Interviewer: We start with an antibody Fv against the ribonuclease P protein component of a Saprospiraceae bacterium.

The target is: MADLNLGSNQRLKHQKLIARLFKEGHSLFSYPFKLLWLPVESRSGSPFLFSVSIPKKTFPLAVQRNRLKRQTREAFRLQQLDIPEYPGRSVALMYIYVGKEAISYTSIDRSIRYLTKLLKKSIRKSNPPDV

The starting design is: VH: QVQLVQSGAEVKKPGASVKVSCKASGYTFTSYKISWVRQAPGQGLEWMGVINGDGTTFYAQKLQGRVTMTTDTSTSTAYMELRSLRSDDTAVYYCARNLNQRLDVWGQGTTVTVSS VL: DIQMTQSPSSLSASVGDRVTITCRASEDVGVGLSWYQQKPGKAPKLLIYAASYLHTGVPSRFSGSGSGTDFTLTISSLQPEDFATYYCQQNMYQPTFGQGTKLEIK

Computed backbone of the complex, before any changes:
Amino acid sequence: MADLNLGSNQRLKHQKLIARLFKEGHSLFSYPFKLLWLPVESRSGSPFLFSVSIPKKTFPLAVQRNRLKRQTREAFRLQQLDIPEYPGRSVALMYIYVGKEAISYTSIDRSIRYLTKLLKKSIRKSNPPDV
Amino acid sequence: QVQLVQSGAEVKKPGASVKVSCKASGYTFTSYKISWVRQAPGQGLEWMGVINGDGTTFYAQKLQGRVTMTTDTSTSTAYMELRSLRSDDTAVYYCARNLNQRLDVWGQGTTVTVSS
Amino acid sequence: DIQMTQSPSSLSASVGDRVTITCRASEDVGVGLSWYQQKPGKAPKLLIYAASYLHTGVPSRFSGSGSGTDFTLTISSLQPEDFATYYCQQNMYQPTFGQGTKLEIK
Repeated sequence: MADLNLGSNQRLKHQKLIARLFKEGHSLFSYPFKLLWLPVESRSGSPFLFSVSIPKKTFPLAVQRNRLKRQTREAFRLQQLDIPEYPGRSVALMYIYVGKEAISYTSIDRSIRYLTKLLKKSIRKSNPPDV
Repeated sequence: QVQLVQSGAEVKKPGASVKVSCKASGYTFTSYKISWVRQAPGQGLEWMGVINGDGTTFYAQKLQGRVTMTTDTSTSTAYMELRSLRSDDTAVYYCARNLNQRLDVWGQGTTVTVSS
Repeated sequence: DIQMTQSPSSLSASVGDRVTITCRASEDVGVGLSWYQQKPGKAPKLLIYAASYLHTGVPSRFSGSGSGTDFTLTISSLQPEDFATYYCQQNMYQPTFGQGTKLEIK
């Protein structure tokens, strides 16, 4: 049975990798999210390293930010098997909330599903078939 | 050489619309995003939005509902349309190629003047 | 929106001077910050991206530093072609520019 839970080895915590994401990463958009992505060297065997950023100015209450983070993680967790792996690497993913207000889980899920479609297309474009 | 060439200056009345074109050359158009940035006279830069090579858009929240960005991949041209113009929309409008979140090549700018 | 505040708004300096311009974000933007140079009547030009990386073709006298909320652009030895207006931009969230810093010849 495939494990759909987000384990600690799937989380983007390494500061050097986060910095590389801003230096070299590609961006995709589906309001209210921006997604940064970059293939990176795998050290955990995980195909993805996941992070969520919620702006403190827009959402000053930690309970609001934590709920948005949990809902975004849940939506990603349910989609992760649809994302093709990058051969020999992990894909660093940072979901950035750019909306002014909190939205429903259904709307978060819709945006994450659409970003997953865009990411799949972008990975295939940047990773030509083996010859 | 990478180049973005924009359409000419426009004079409009309040309530009208304007559509600015941005023709790209010297690179694979669909591999990069195009961002739009404007600058009111004597003012700083204001980000308006971005369009991906696949036509997906993300607009500045204050312009949501008034702006439409499109592309024509057969002519390597991006378009920005701003509707329901006001006098405070008077600005120079720039397109720029978006490379990994940075604006590395800019068009020459298109002056749009909105006055009665 | 995330507000970007530049200091100073303008300054005068001589050729050869070391110049420092600061940019403060109202929100932690990590290293998602770029610097642009704009001369009158011209489109902006990219100088620095990801807080500290020099764009191709930009002279090495330009450098950027900082992370989080506080960022600095430094010109180590000012040249005549460096008199311009400088803008910071955060691009972690919905992109926003600072109000600009005008650098004039003394």

How does it sit?

Designer: Structures and outcomes here are computed predictions, not laboratory measurements. Numbering runs sequentially along each chain, with HC and LC marking the antibody's heavy and light chains. HC CDR2 covers target Phe29, while HC CDR3 reaches target Lys23, His26, Lys34 and Leu36. The LC loops stretch from target Phe22 and Lys23 to Pro55 and Ile96.

Interviewer: What does HC Phe58Gln do?

Designer: It ranks far worse than the starting design, our baseline. The CDR2 phenylalanine lies against target Phe29, Tyr31 and Val98, and with glutamine the antibody cannot be placed reliably. A polar amide is probably a poor substitute for a ring on this hydrophobic patch.

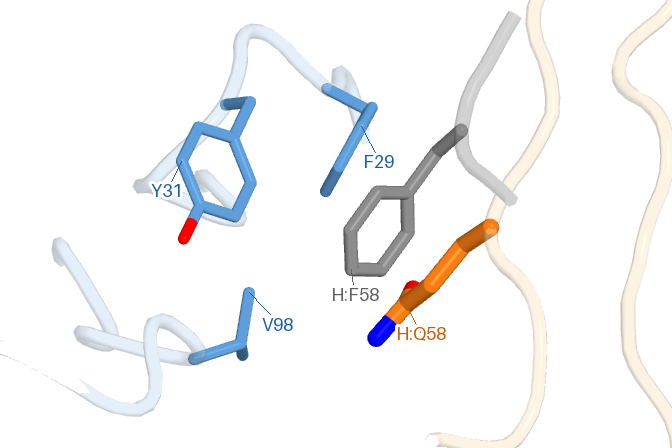
HC Phe58Gln, with the old side chain gray, the new one orange, and target Phe29, Tyr31 and Val98 blue. Each close-up shows one of several predicted models, with close polar atoms joined by dashes; the text counts only contacts that most of the models share.

Interviewer: And HC Thr56Val/HC Asn100Lys/LC Glu27Phe?

Designer: That variant comes out far behind, with no dependable binding mode. All three original residues make hydrogen bonds: HC Thr56 to target Tyr114, HC Asn100 to target His26, and LC Glu27 to the backbone of target Lys56 and Lys57. Disrupting them could be costly, but no single mutation can be blamed.

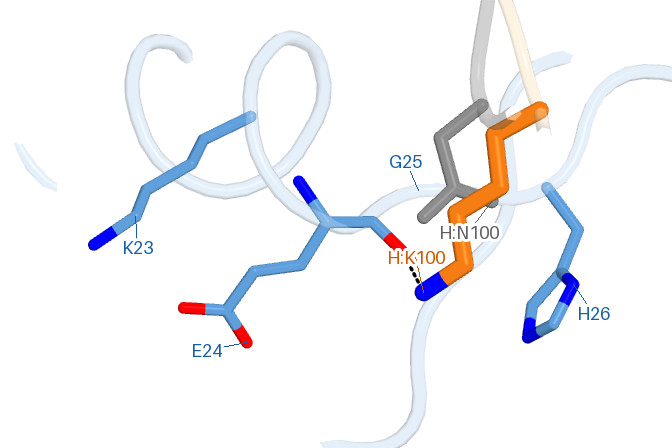
HC Asn100Lys beside target Lys23, Glu24, Gly25 and His26.

Interviewer: How about LC Tyr53Asn?

Designer: It ranks worse. Both residues touch target Lys23 from CDR2, and LC Val31 even gains contact with target Ala19, so the contacts alone don't explain the drop. Perhaps a broad aromatic face suits the long lysine side chain better than a small amide does.

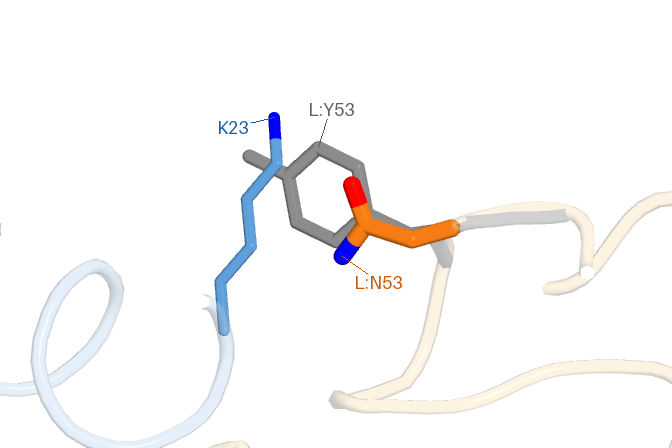
LC Tyr53Asn next to target Lys23.

Interviewer: What happens with HC Gln101Leu?

Designer: It is expected to be a much stronger binder and becomes the baseline. The CDR3 glutamine hydrogen-bonds to target Lys34 and touches Leu36. Leucine gives up that bond, keeps Leu36 and adds target Phe22. Elsewhere, LC Val31 gains target Ala19, while HC hydrogen bonds to target Ser27 and Tyr114 and a contact with Tyr31 disappear. Placing a nonpolar side chain against two hydrophobic residues apparently outweighs those losses.

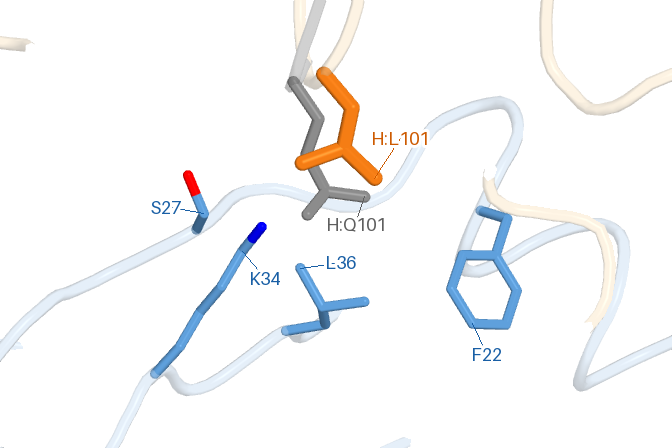
HC Gln101Leu among target Phe22, Ser27, Lys34 and Leu36.

Interviewer: On that baseline, what about LC Tyr93Asn?

Designer: The prediction puts it far behind. This CDR3 tyrosine hydrogen-bonds to target Ser53 and rests on Pro55 and Ile96. The variant has no trustworthy placement, plausibly because asparagine is too short to span those partners.

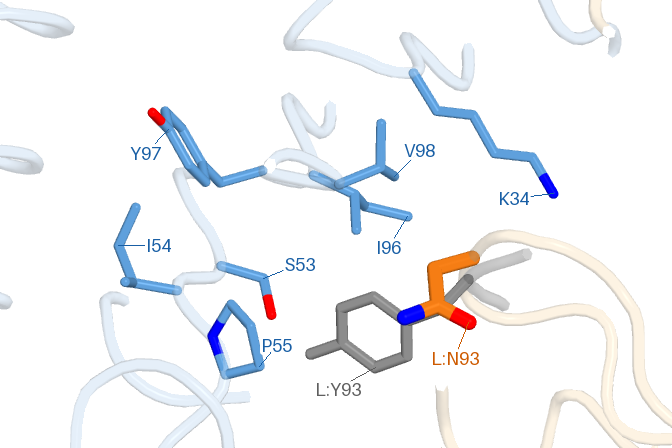
LC Tyr93Asn with target residues including Ser53, Pro55 and Ile96.

Interviewer: And LC Tyr93Arg?

Designer: It also ranks far worse, and its position on the target is uncertain. Arginine has length and hydrogen-bond donors, so those alone seem insufficient. Both replacements suggest that target Pro55 and Ile96 favor an uncharged ring.

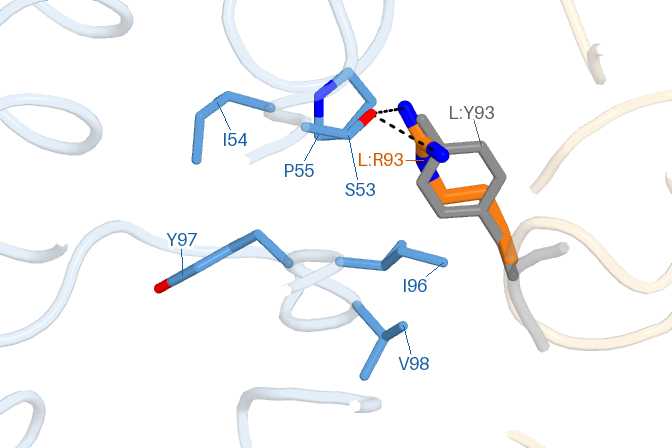
LC Tyr93Arg near target Ser53, Pro55, Ile96 and Val98.

Interviewer: What does LC Tyr53Leu give?

Designer: A much weaker binder is predicted. Tyrosine leans on target Lys23, whereas leucine yields no convincing complex. With asparagine also falling behind earlier, I infer that the ring matters, beyond simple polarity or hydrophobicity.

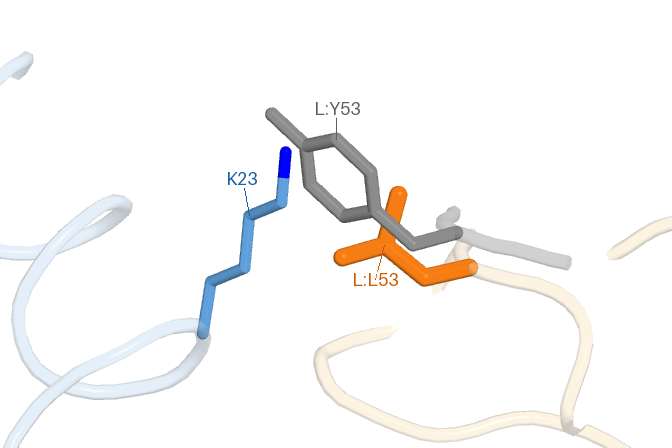
LC Tyr53Leu alongside target Lys23.

Interviewer: How does LC Tyr49Trp fare?

Designer: It comes out far behind. This framework tyrosine also contacts target Lys23 in the baseline. Tryptophan keeps the aromatic character, but its larger ring system may not fit, although the modelled complex is too uncertain to confirm that.

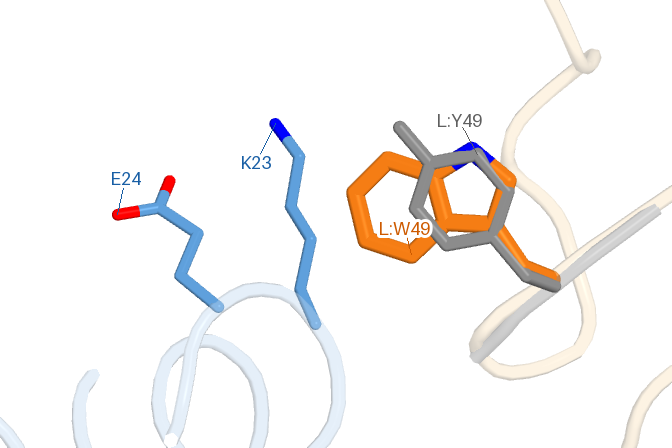
LC Tyr49Trp, overlaid on the baseline pose, by target Lys23 and Glu24.

Interviewer: What about HC Leu101Ile?

Designer: That ranks worse, so leucine stays. Isoleucine retains target Phe22 but loses Leu36, and a new contact between LC Ala50 and target Phe22 doesn't compensate. The two side chains are equal in size, so shape is the likely cause: leucine branches farther from the backbone and reaches both partners.

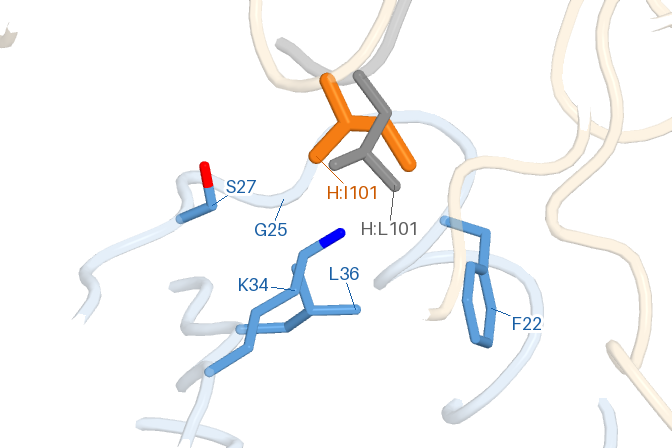
HC Leu101Ile with target residues including Phe22 and Leu36.

Interviewer: And LC Ala50Lys/LC Tyr53Asp/LC Asn91Val?

Designer: Together they rank far worse, leaving no reliable arrangement. In the baseline, LC Ala50 and Tyr53 touch target Lys23, and the LC Asn91 backbone bonds to target Lys34. Putting lysine beside lysine or removing the ring might hurt, but the effects can't be separated.

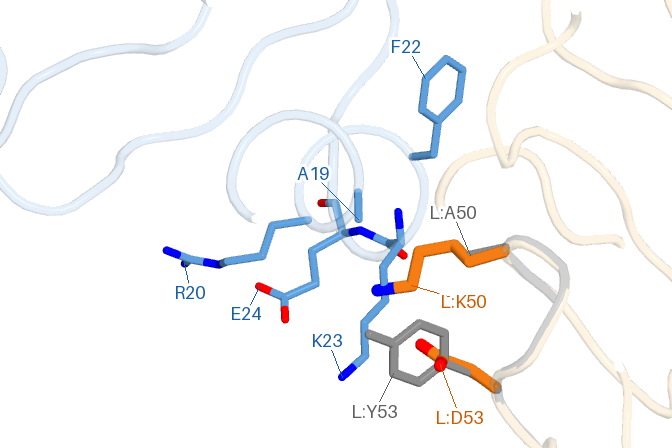
LC Ala50Lys/LC Tyr53Asp, superimposed on the baseline pose, near target Ala19, Arg20, Phe22, Lys23 and Glu24.

Interviewer: What comes of HC Asn100Tyr/LC Tyr53Asn/LC Met92Tyr?

Designer: This variant is expected to bind far more weakly, and its geometry is unresolved. Baseline HC Asn100 touches target Glu24, LC Tyr53 touches target Lys23, and LC Met92 meets target Phe22 while its backbone bonds to Lys34. LC Tyr53Asn is unfavorable alone on the starting design; what the two new tyrosines contribute is unknown.

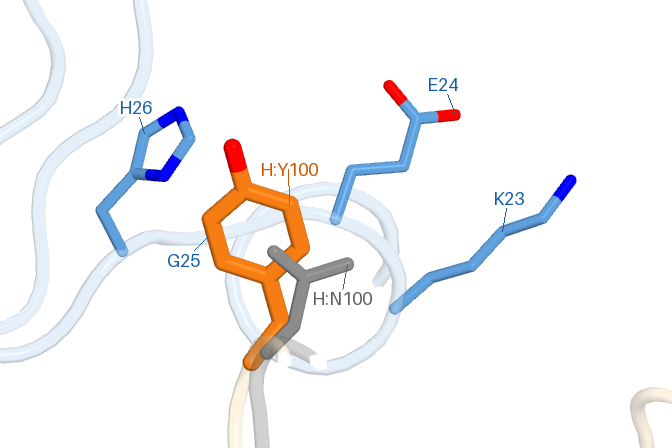
HC Asn100Tyr, laid onto the baseline pose, beside target Lys23 through His26.

Interviewer: How about LC Gln94Thr?

Designer: It comes out ahead in the prediction and is carried forward. Either residue at this CDR3 position only grazes target Val98, so local contacts don't explain the gain. HC Asn100 picks up contact with target Gly25, which may reflect a small adjustment across the interface.

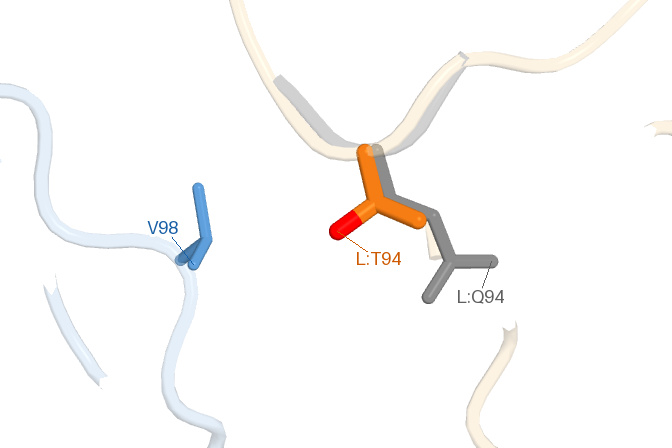
LC Gln94Thr near target Val98.

Interviewer: What does LC Ala50Trp do?

Designer: It ranks far worse. The small CDR2 alanine nestles against target Phe22 and Lys23, and with tryptophan no credible fit emerges. There is probably too little room for a bulky side chain.

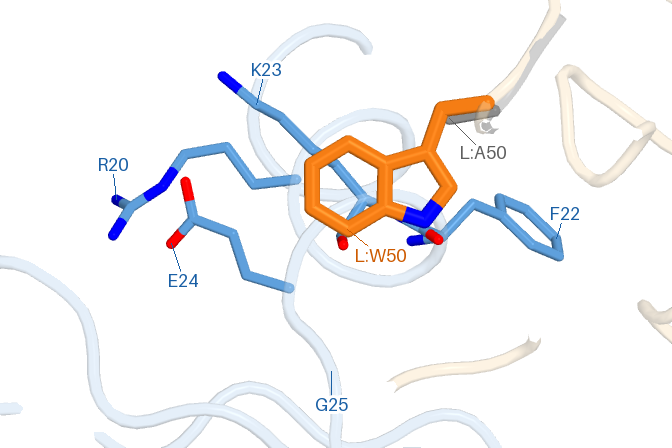
LC Ala50Trp, overlaid on the baseline pose, with target residues including Phe22 and Lys23.

Interviewer: And HC Leu99Lys?

Designer: It ranks about level, and the baseline keeps leucine. Although the position lies in CDR3, neither side chain makes consistent contact with the target, which may be why a new charge is tolerated.

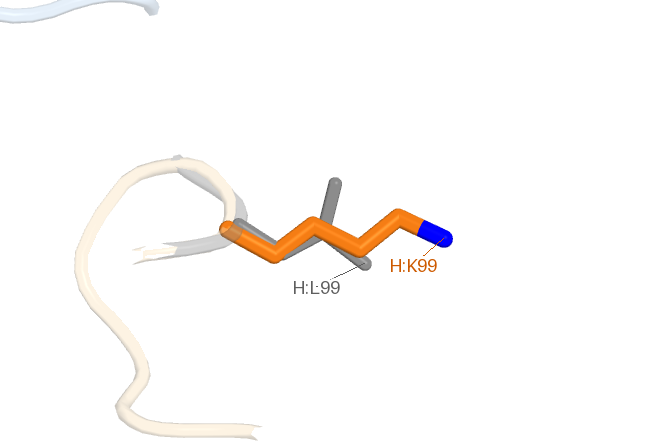
HC Leu99Lys, with no target residue close enough to draw.

Interviewer: What about HC Asn52Tyr/HC Asn100His/LC Gly30Leu?

Designer: This variant ranks better and becomes the baseline. HC Asn52 only brushes target Leu28, whereas tyrosine hydrogen-bonds to target Ser27 and lies along Ser27, Leu28 and Phe29. HC His100 preserves asparagine's bonds to the backbone of target Glu24 and Gly25, and its own backbone adds one to target Asp130. LC Leu30 reaches target Phe22 and Met94, where glycine has no lasting contact.

Elsewhere, LC Met92 gains target Ile96 and the LC Tyr93 backbone bonds to target Lys34. HC Lys33 and Val50 lose target Phe29, and HC Lys33 loses a bond to the target Ser27 backbone. Broader hydrophobic coverage plausibly helps, but the credit belongs to the set.

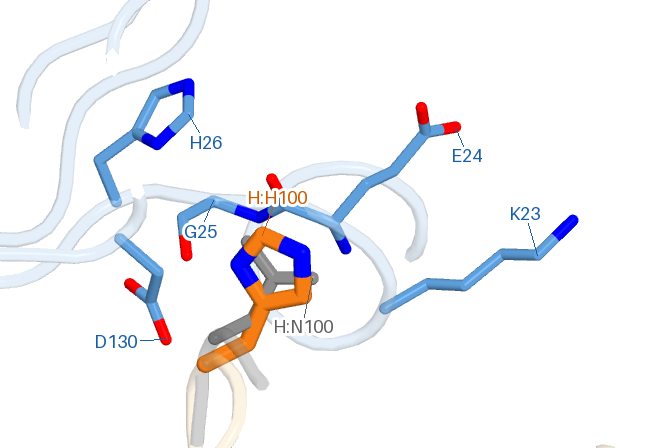
HC Asn100His with target Lys23 through His26 and Asp130.

Interviewer: Which design is best overall?

Designer: The one carrying HC Asn52Tyr/HC Asn100His/HC Gln101Leu/LC Gly30Leu/LC Gln94Thr. It ranks far better than the start, and its interface is predicted with confidence.

Its sequence is: VH: QVQLVQSGAEVKKPGASVKVSCKASGYTFTSYKISWVRQAPGQGLEWMGVIYGDGTTFYAQKLQGRVTMTTDTSTSTAYMELRSLRSDDTAVYYCARNLHLRLDVWGQGTTVTVSS VL: DIQMTQSPSSLSASVGDRVTITCRASEDVLVGLSWYQQKPGKAPKLLIYAASYLHTGVPSRFSGSGSGTDFTLTISSLQPEDFATYYCQQNMYTPTFGQGTKLEIK

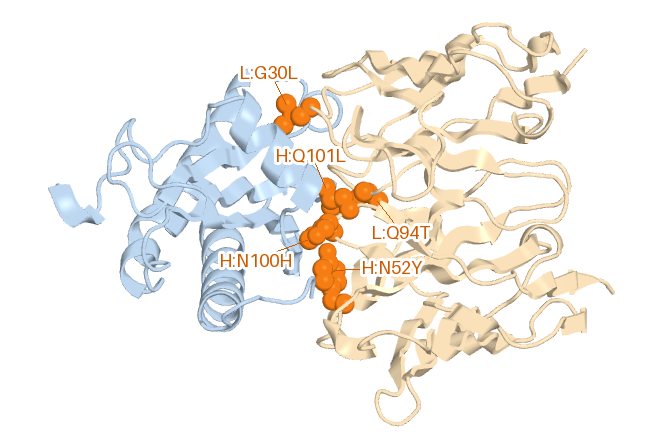
The whole final complex, with the target pale blue, the binder pale orange and side chains that differ from the start as orange spheres.

Interviewer: So what does this target want from a binder?

Designer: The predictions favor nonpolar side chains around target Phe22. The clearest case is HC Leu101, which also reaches target Leu36, joined by LC Leu30, Val31, Met92 and a small Ala50. They favor aromatic rings at three other sites: HC Phe58 on target Phe29 and Val98, LC Tyr93 on target Pro55 and Ile96, and LC Tyr49 and Tyr53 against target Lys23.

The best design also has hydrogen bonds from HC His100, HC Arg102 and LC Glu27 to the target backbone, and from HC Tyr52 to target Ser27, though no variant isolates their value. Threonine is preferred to glutamine at LC 94, for unclear reasons.

The predictions argue against replacing the rings at HC 58, LC 53 or LC 93 with nonaromatic side chains, putting tryptophan at LC 49 or 50, or choosing glutamine or isoleucine over leucine at HC 101.